Client: An arginine ends the chain of my target, a DUF1203 domain-containing protein from Actinomycetes. How does my nanobody meet it?

Target: MSDYLIHPLNERGTGGVAVTAGGGEPLRCCLRYATAGEEMALFNYEQPLPGDGPYQQKGAVFTHAEDCAGPASVTAYPREWVGRPQALRAYDARGWIHPSTHVHDGADPDAAIASVLAHPEVVEAHSHNLGYGCYMFRVTRR

Starting nanobody: QVQLVESGGGLVQVGGSLRLSCVVSGSIGRIFLMGWYRQAPGKRREMVADIEYNGSADYAGSVKGRFTISRDNAKKTSYLQMNNVKPEDTGVYYCRLTNSNIYWGQGTQVTVSS

A model of the two together, with the target as the first chain:
């Protein structure tokens, strides 16, 4: 078990676009890739941050269209996503970006997450796929 | 809308036992992780134990072998069995749950006396 928590989405895409999965779409409700034929929603998700500062972001995410049981664990990095390069955006208690923000290649995501959460002023970090910049999940200390 | 209510705190003699309960009420889906944290005066709140939906539990080193966490998913309740308590176990014990958000209870006092 890791020393951090991963926070999946518990929201549904009300007002989003209904999509049948082609396979391989990253589902943020359960932290895995969709299989072909799964019913999903694509919607604009506002990532939660403390305060009302200037670093608030929104972006497209996939979730299941209906209720989802969620991931098998919130104390382990999603197995299917190991090796996928990420931008790890660290935030302080005001919701402002912290200098520990960095890119990692996905080979040792536990070490990358631990490095930002080792800074006591960091209260959470958000992981974004490199390239298109899509939000994947956020992490906090356990 | 979501409430966490702790119970079972109080005064306990060194070497004794105490059982804490946390009942979650309100409109909430699956609770991925339930846990207990504690805070002694002048100290930071620290993790004591947590338990995943499937029953996989983890413990702080200072309580391993003495405390047991369990959960009843149907009742949305967690339990902390505290055995062989020590003076350093004194503090306010907080229930926490995690789904997409984190929720805290109000805390229950545990005082270990000689």
């Amino acid at each position: 078990m890791s020393d951090y928590l991963i926070h999946p989405l518990n929201e549904r895409g009300t007002g989003g676009v209904a999509v049948t999965a082609g396979g391989g779409e990253p589902l943020r409700c359960c932290l895995r890739y969709a299989t072909a034929g799964e019913e999903m929603a694509l919607f604009n998700y506002e990532q939660p941050l403390p305060g009302d500062g200037p670093y608030q972001q929104k972006g497209a995410v996939f979730t299941h269209a209906e209720d989802c049981a969620g991931p098998a664990s919130v104390t382990a990095y999603p197995r299917e996503w190991v090796g996928r390069p990420q931008a790890l955006r660290a935030y302080d208690a005001r919701g402002w970006i912290h200098p520990s923000t960095h890119v990692h290649d996905g080979a040792d995501p536990d070490a990358a997450i631990a490095s930002v959460l080792a800074h006591p002023e960091v209260v959470e970090a958000h992981s974004h796929n490199l390239g298109y910049g899509c939000y994947m999940f956020r992490v906090t200390r356990r | 809308q979501v409430q966490l209510v702790e119970s079972g705190g109080g005064l306990v003699q060194v070497g004794g036992s105490l059982r804490l309960s946390c009942v979650v009420s309100g409109s909430i889906g699956r609770i991925f992780l339930m846990g207990w944290y504690r805070q002694a005066p002048g100290k930071r709140r620290e993790m004591v134990a947590d338990i995943e939906y499937n029953g996989s539990a983890d413990y702080a080193g200072s309580v391993k072998g003495r405390f047991t966490i369990s959960r009843d998913n149907a009742k949305k309740t967690s339990y902390l069995q505290m055995n062989n308590v020590k003076p350093e176990d004194t503090g306010v014990y907080y229930c926490r749950l995690t789904n997409s958000n984190i929720y805290w209870g109000q805390g229950t006092q545990v005082t270990v006396s000689s």

Consultant: That is target R142, which forms salt bridges with binder D50 and D58. Numbering runs sequentially along each chain, without an antibody scheme. All structures and binding outcomes here are computational estimates, not measurements.

Client: Tell me whether the D50S variant gains or loses affinity.

Consultant: It loses predicted affinity, so the starting design remains the incumbent. Serine at this CDR2 position lacks the charge that pairs with target R142, which probably explains the loss.

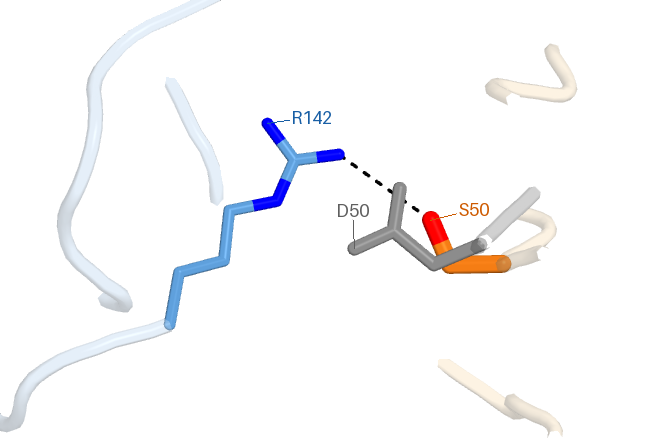
D50S beside target R142, with the old side chain gray, the new one orange and the target's residues blue. These views use one predicted model apiece and draw its polar contacts as dashes; the text follows the consensus of the predictions, so the two can differ.

Client: Do L33I, S56R and R96A leave binding intact?

Consultant: No, they impair predicted binding. Binder L33 rests against target T75, while S56 and R96 only graze the target. The variant has no reliable placement, leaving the cause unclear.

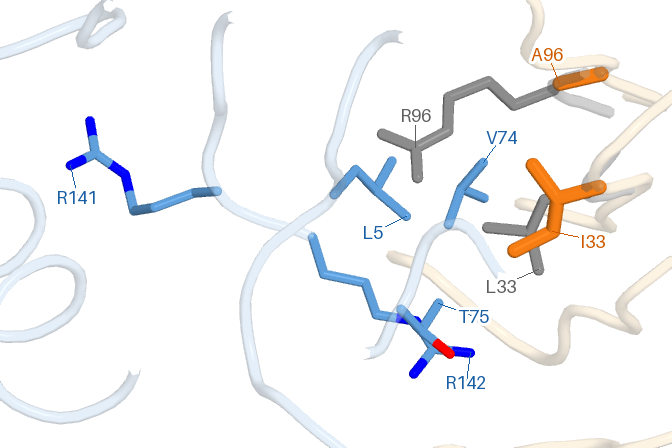
L33I and R96A near target L5, T75 and R142.

Client: Do G29F, T98Y and S100N leave affinity unchanged?

Consultant: No, predicted affinity increases greatly, making this the incumbent. In CDR1, F29 covers target N10, E11, R12 and D67, where glycine makes no lasting contact. In CDR3, T98 hardly reaches the target, but Y98 lies against target L5, H7 and V74 and hydrogen-bonds to H7 and the I6 backbone. N100 trades serine's backbone bond with target R138 for a bond to the P8 backbone. The aromatic rings plausibly fill unused space, though no single replacement can take the credit.

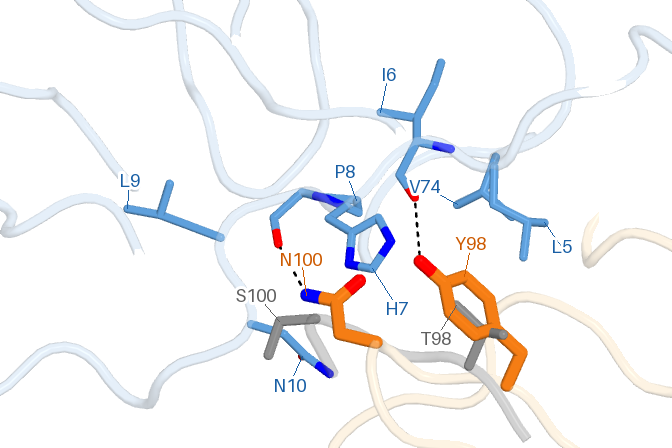
S100N and T98Y among target L5, I6, H7, P8 and V74.

Client: Tell me whether F32S, E52N and S56W affect binding.

Consultant: They seem to: modelled binding weakens sharply, with no trustworthy pose. Binder F32 sits against target P8, N10, P71 and V74, and binder E52 hydrogen-bonds along target S73 to T75. Shorter side chains may fall short of both patches.

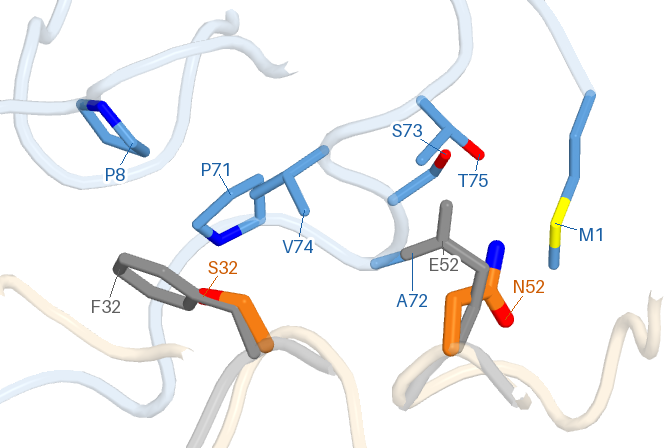
E52N and F32S laid onto the earlier design's pose, near target P8, P71, S73 and T75.

Client: Could R30I, F32K and Y98I cost the binder some grip?

Consultant: Yes, the predicted grip loosens greatly. Isoleucines cannot reproduce the side-chain hydrogen bonds from R30 to target N10 or from Y98 to target H7, and lysine brings charge to a largely nonpolar patch. Without a dependable structure, all three are suspects.

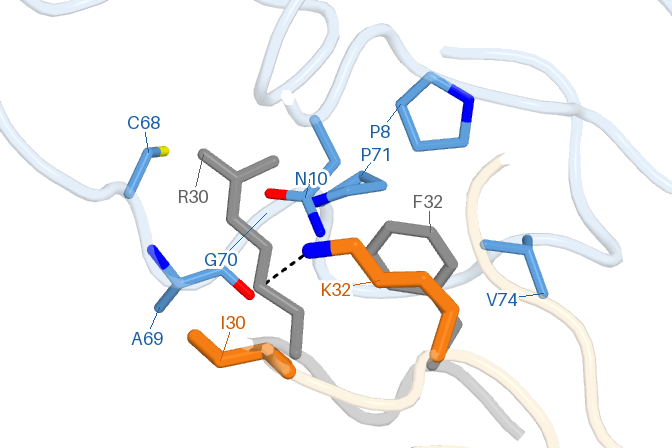
F32K and R30I near target P8, N10, C68 and P71.

Client: Does the variant with R30S, E52W and S56L represent an improvement?

Consultant: No, a large predicted regression, with the binding arrangement unresolved. It probably forfeits both R30's hydrogen bonds to target L9, N10 and C68 and E52's polar network.

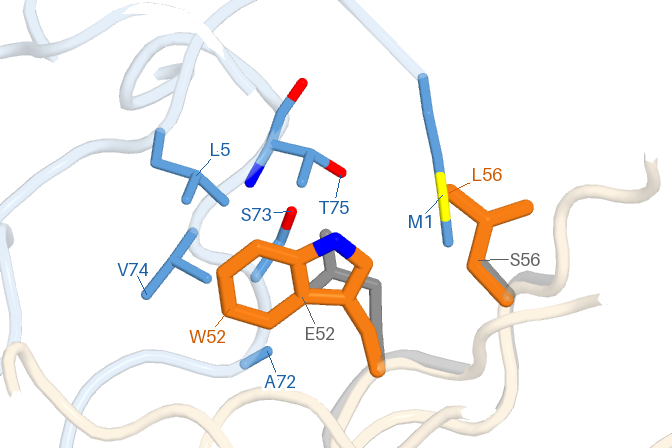
E52W and S56L laid onto the earlier design's pose, near target M1, S73 and T75.

Client: Is affinity gained or lost with F29Y, F32N and I51Y?

Consultant: Much is lost in the prediction, and no clear pose emerges. Removing F32's ring from the target prolines is a plausible cause, but this round also adds a hydroxyl to F29 and enlarges I51, which has no stable target contact.

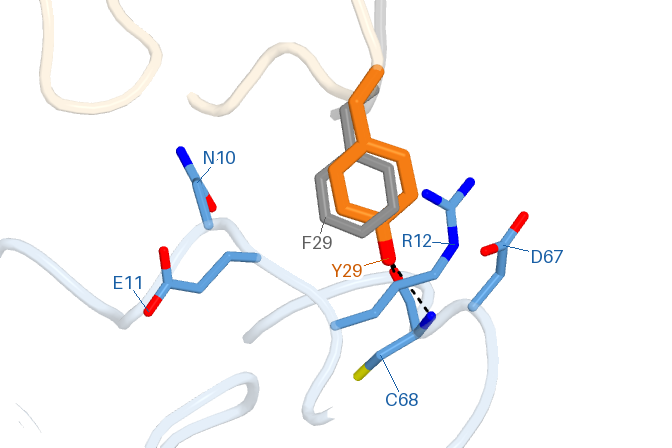
F29Y beside target N10, E11, R12 and D67.

Client: Does S56G leave binding intact?

Consultant: Yes, predicted binding is essentially untouched, and the incumbent stays. Serine and glycine both merely brush target M1, so this CDR2 side chain seems to contribute little.

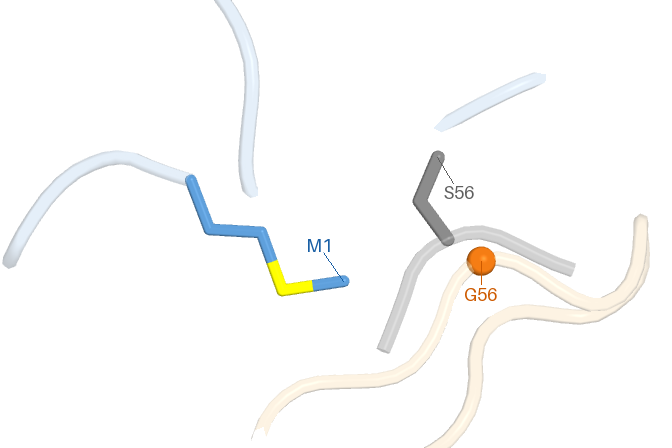
S56G beside target M1.

Client: Does E52Y preserve affinity?

Consultant: No, computed affinity drops steeply. Binder E52 hydrogen-bonds to the target's S73 and T75 side chains and V74 and T75 backbone. A carboxylate can accept several bonds at once, which bulky tyrosine probably cannot imitate, though its placement is uncertain.

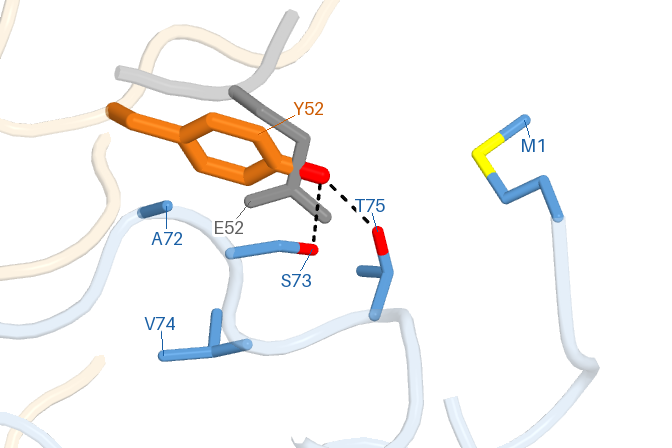
E52Y near target S73, V74 and T75.

Client: Tell me whether A57Y, R96F and N99T change binding.

Consultant: They appear to: predicted binding weakens greatly. Binder A57 and R96 scarcely meet the target, and N99 bonds to target N10 through backbone atoms that threonine also has. With no settled pose, the contacts don't explain this result.

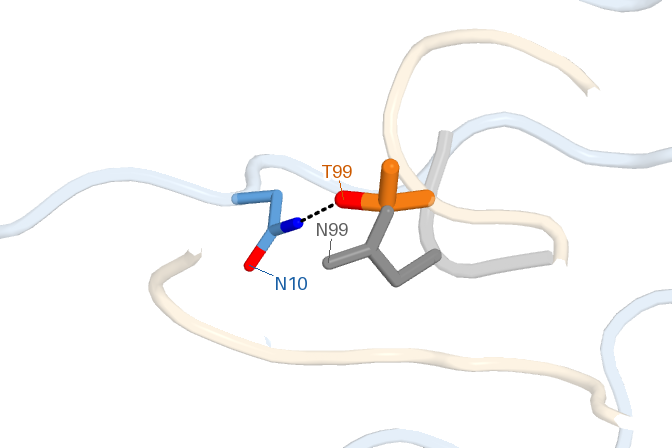
N99T beside target N10.

Client: Could F29I and Y98R loosen the grip?

Consultant: Yes, the modelled grip loosens severely. I29 loses phenylalanine's contacts. R98 still meets target L5 but leaves I6, H7 and V74 for T140, R141 and R142. Its new hydrogen bonds apparently cannot make up for two missing rings.

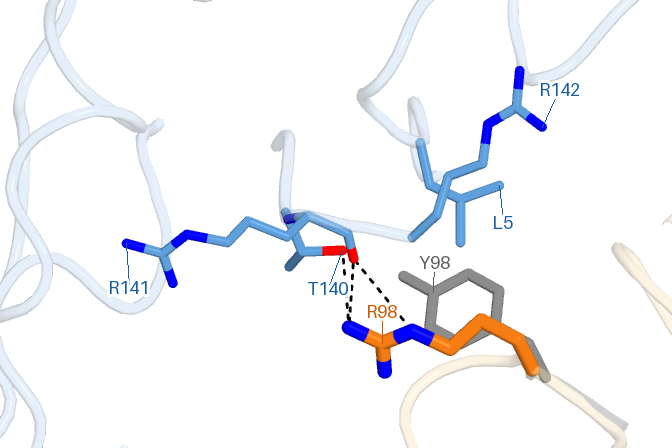
Y98R near target L5, T140, R141 and R142, with the old binder laid onto the new pose.

Client: Is R30L an improvement?

Consultant: No, a predicted regression. Leucine bonds to target N10 through its backbone but gives up arginine's contacts with target L9, C68 and A69. That suggests this position benefits from a hydrogen-bonding side chain.

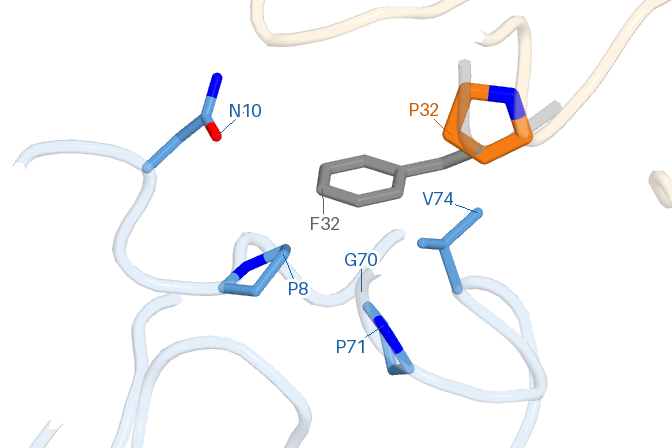
F32P near target P8, N10, P71 and V74.

Client: Before we go on, does F32P, which comes just ahead of that R30L round, gain or lose affinity?

Consultant: It loses a great deal of predicted affinity against the same incumbent, and has no reliable pose. Proline removes the aromatic face covering target P8, P71 and V74, and may also distort CDR1. R30L, by comparison, carries a smaller predicted penalty and still finds a pose.

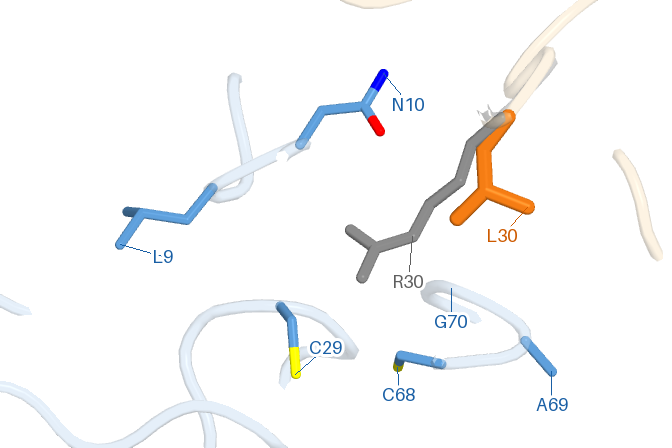
R30L near target L9, N10, C68 and A69.

Client: Do L33A and Y98I leave binding intact?

Consultant: No, they impair computed binding. A33 settles against target V74, which leucine only skims. I98 still meets target L5 and V74 but loses the bonds to I6 and H7. Nonpolar contact alone may be insufficient there, although the whole binder also shifts.

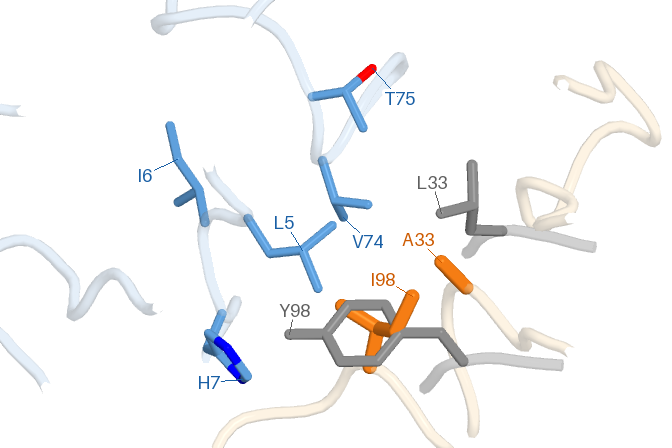
Y98I and L33A near target L5, I6, H7 and V74.

Client: Does Y53R leave affinity as it is?

Consultant: No, predicted affinity increases, and the replacement joins the incumbent. Tyrosine in CDR2 hardly engages the target, whereas arginine hydrogen-bonds to the backbone of target A69, G70 and P71. Its reach and multiple donors likely suit that loop's carbonyls.

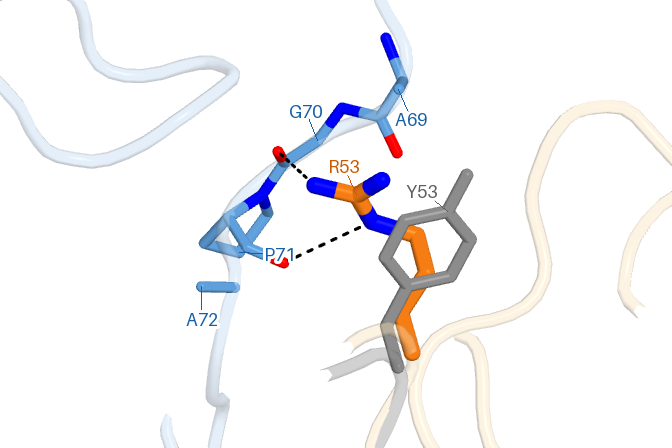
Y53R beside target A69, G70, P71 and A72.

Client: Tell me whether R30Q and F32Y affect binding.

Consultant: They seem to: modelled binding improves, and both carry forward. Q30 touches less of the target than arginine but bonds to the target C68 backbone. Y32 keeps a ring against target P8, P71 and V74 and adds a hydrogen bond to N10. Binder N100 also gains a bond to target N10, while F29 loses target N10, E11 and R12. The two replacements' contributions cannot be separated.

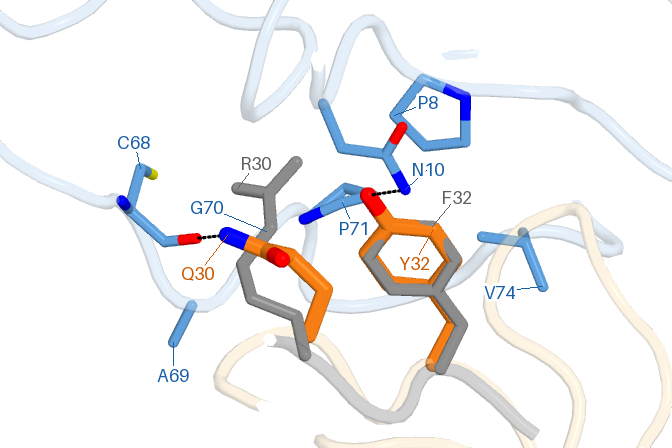
F32Y and R30Q near target P8, N10, C68 and P71.

Client: Could Y32F, N54E and N100Q cost some grip?

Consultant: Yes, the predicted grip loosens greatly. Binder positions 32 and 100 both lose their hydrogen bonds to target N10, and E54 loses asparagine's backbone bond with target A72. Any of these losses may contribute.

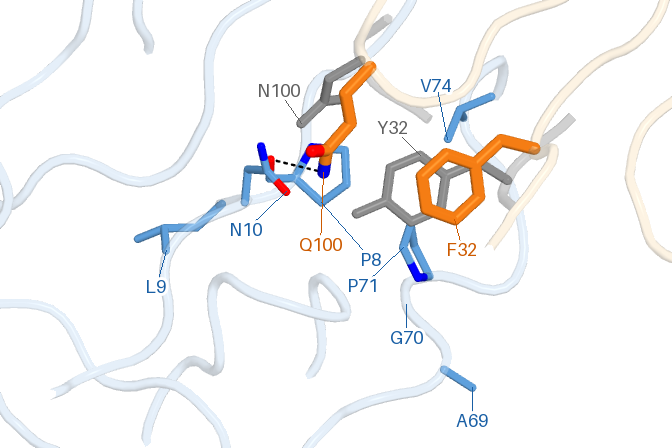
Y32F and N100Q near target P8, N10, P71 and V74.

Client: Which design comes out best, and what does this target want?

Consultant: The best carries G29F, R30Q, F32Y, Y53R, T98Y and S100N, and is predicted to bind far better than the start.

Final nanobody: QVQLVESGGGLVQVGGSLRLSCVVSGSIFQIYLMGWYRQAPGKRREMVADIERNGSADYAGSVKGRFTISRDNAKKTSYLQMNNVKPEDTGVYYCRLYNNNIYWGQGTQVTVSS

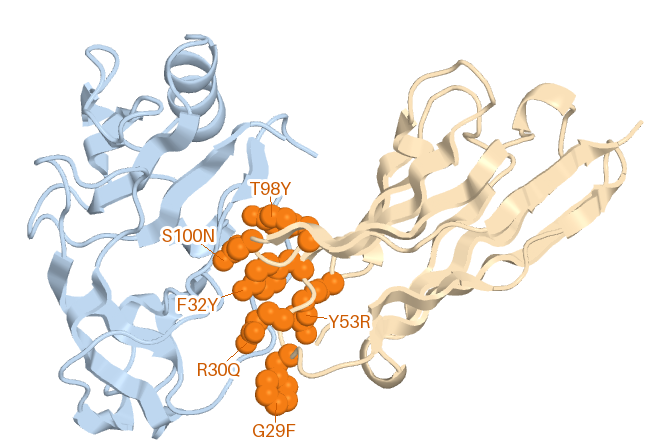
The whole final complex, with the target pale blue, the binder pale orange and side chains that differ from the start as orange spheres.

The predictions favor aromatic rings at binder positions 32 and 98, particularly tyrosines that cover target P8, P71, L5 and V74 while also hydrogen-bonding. They favor acidic D50 opposite target R142, E52 along target S73 to T75, and arginine at 53 against the neighbouring loop's backbone. Binder F29 and the amides Q30 and N100 suit the region around target N10 and D67, though their support comes from combined replacements.

They disfavor removing the charge at binder position 50, putting a ring at 52, losing the aromatic rings at 32 or 98, and placing a purely nonpolar side chain at 30.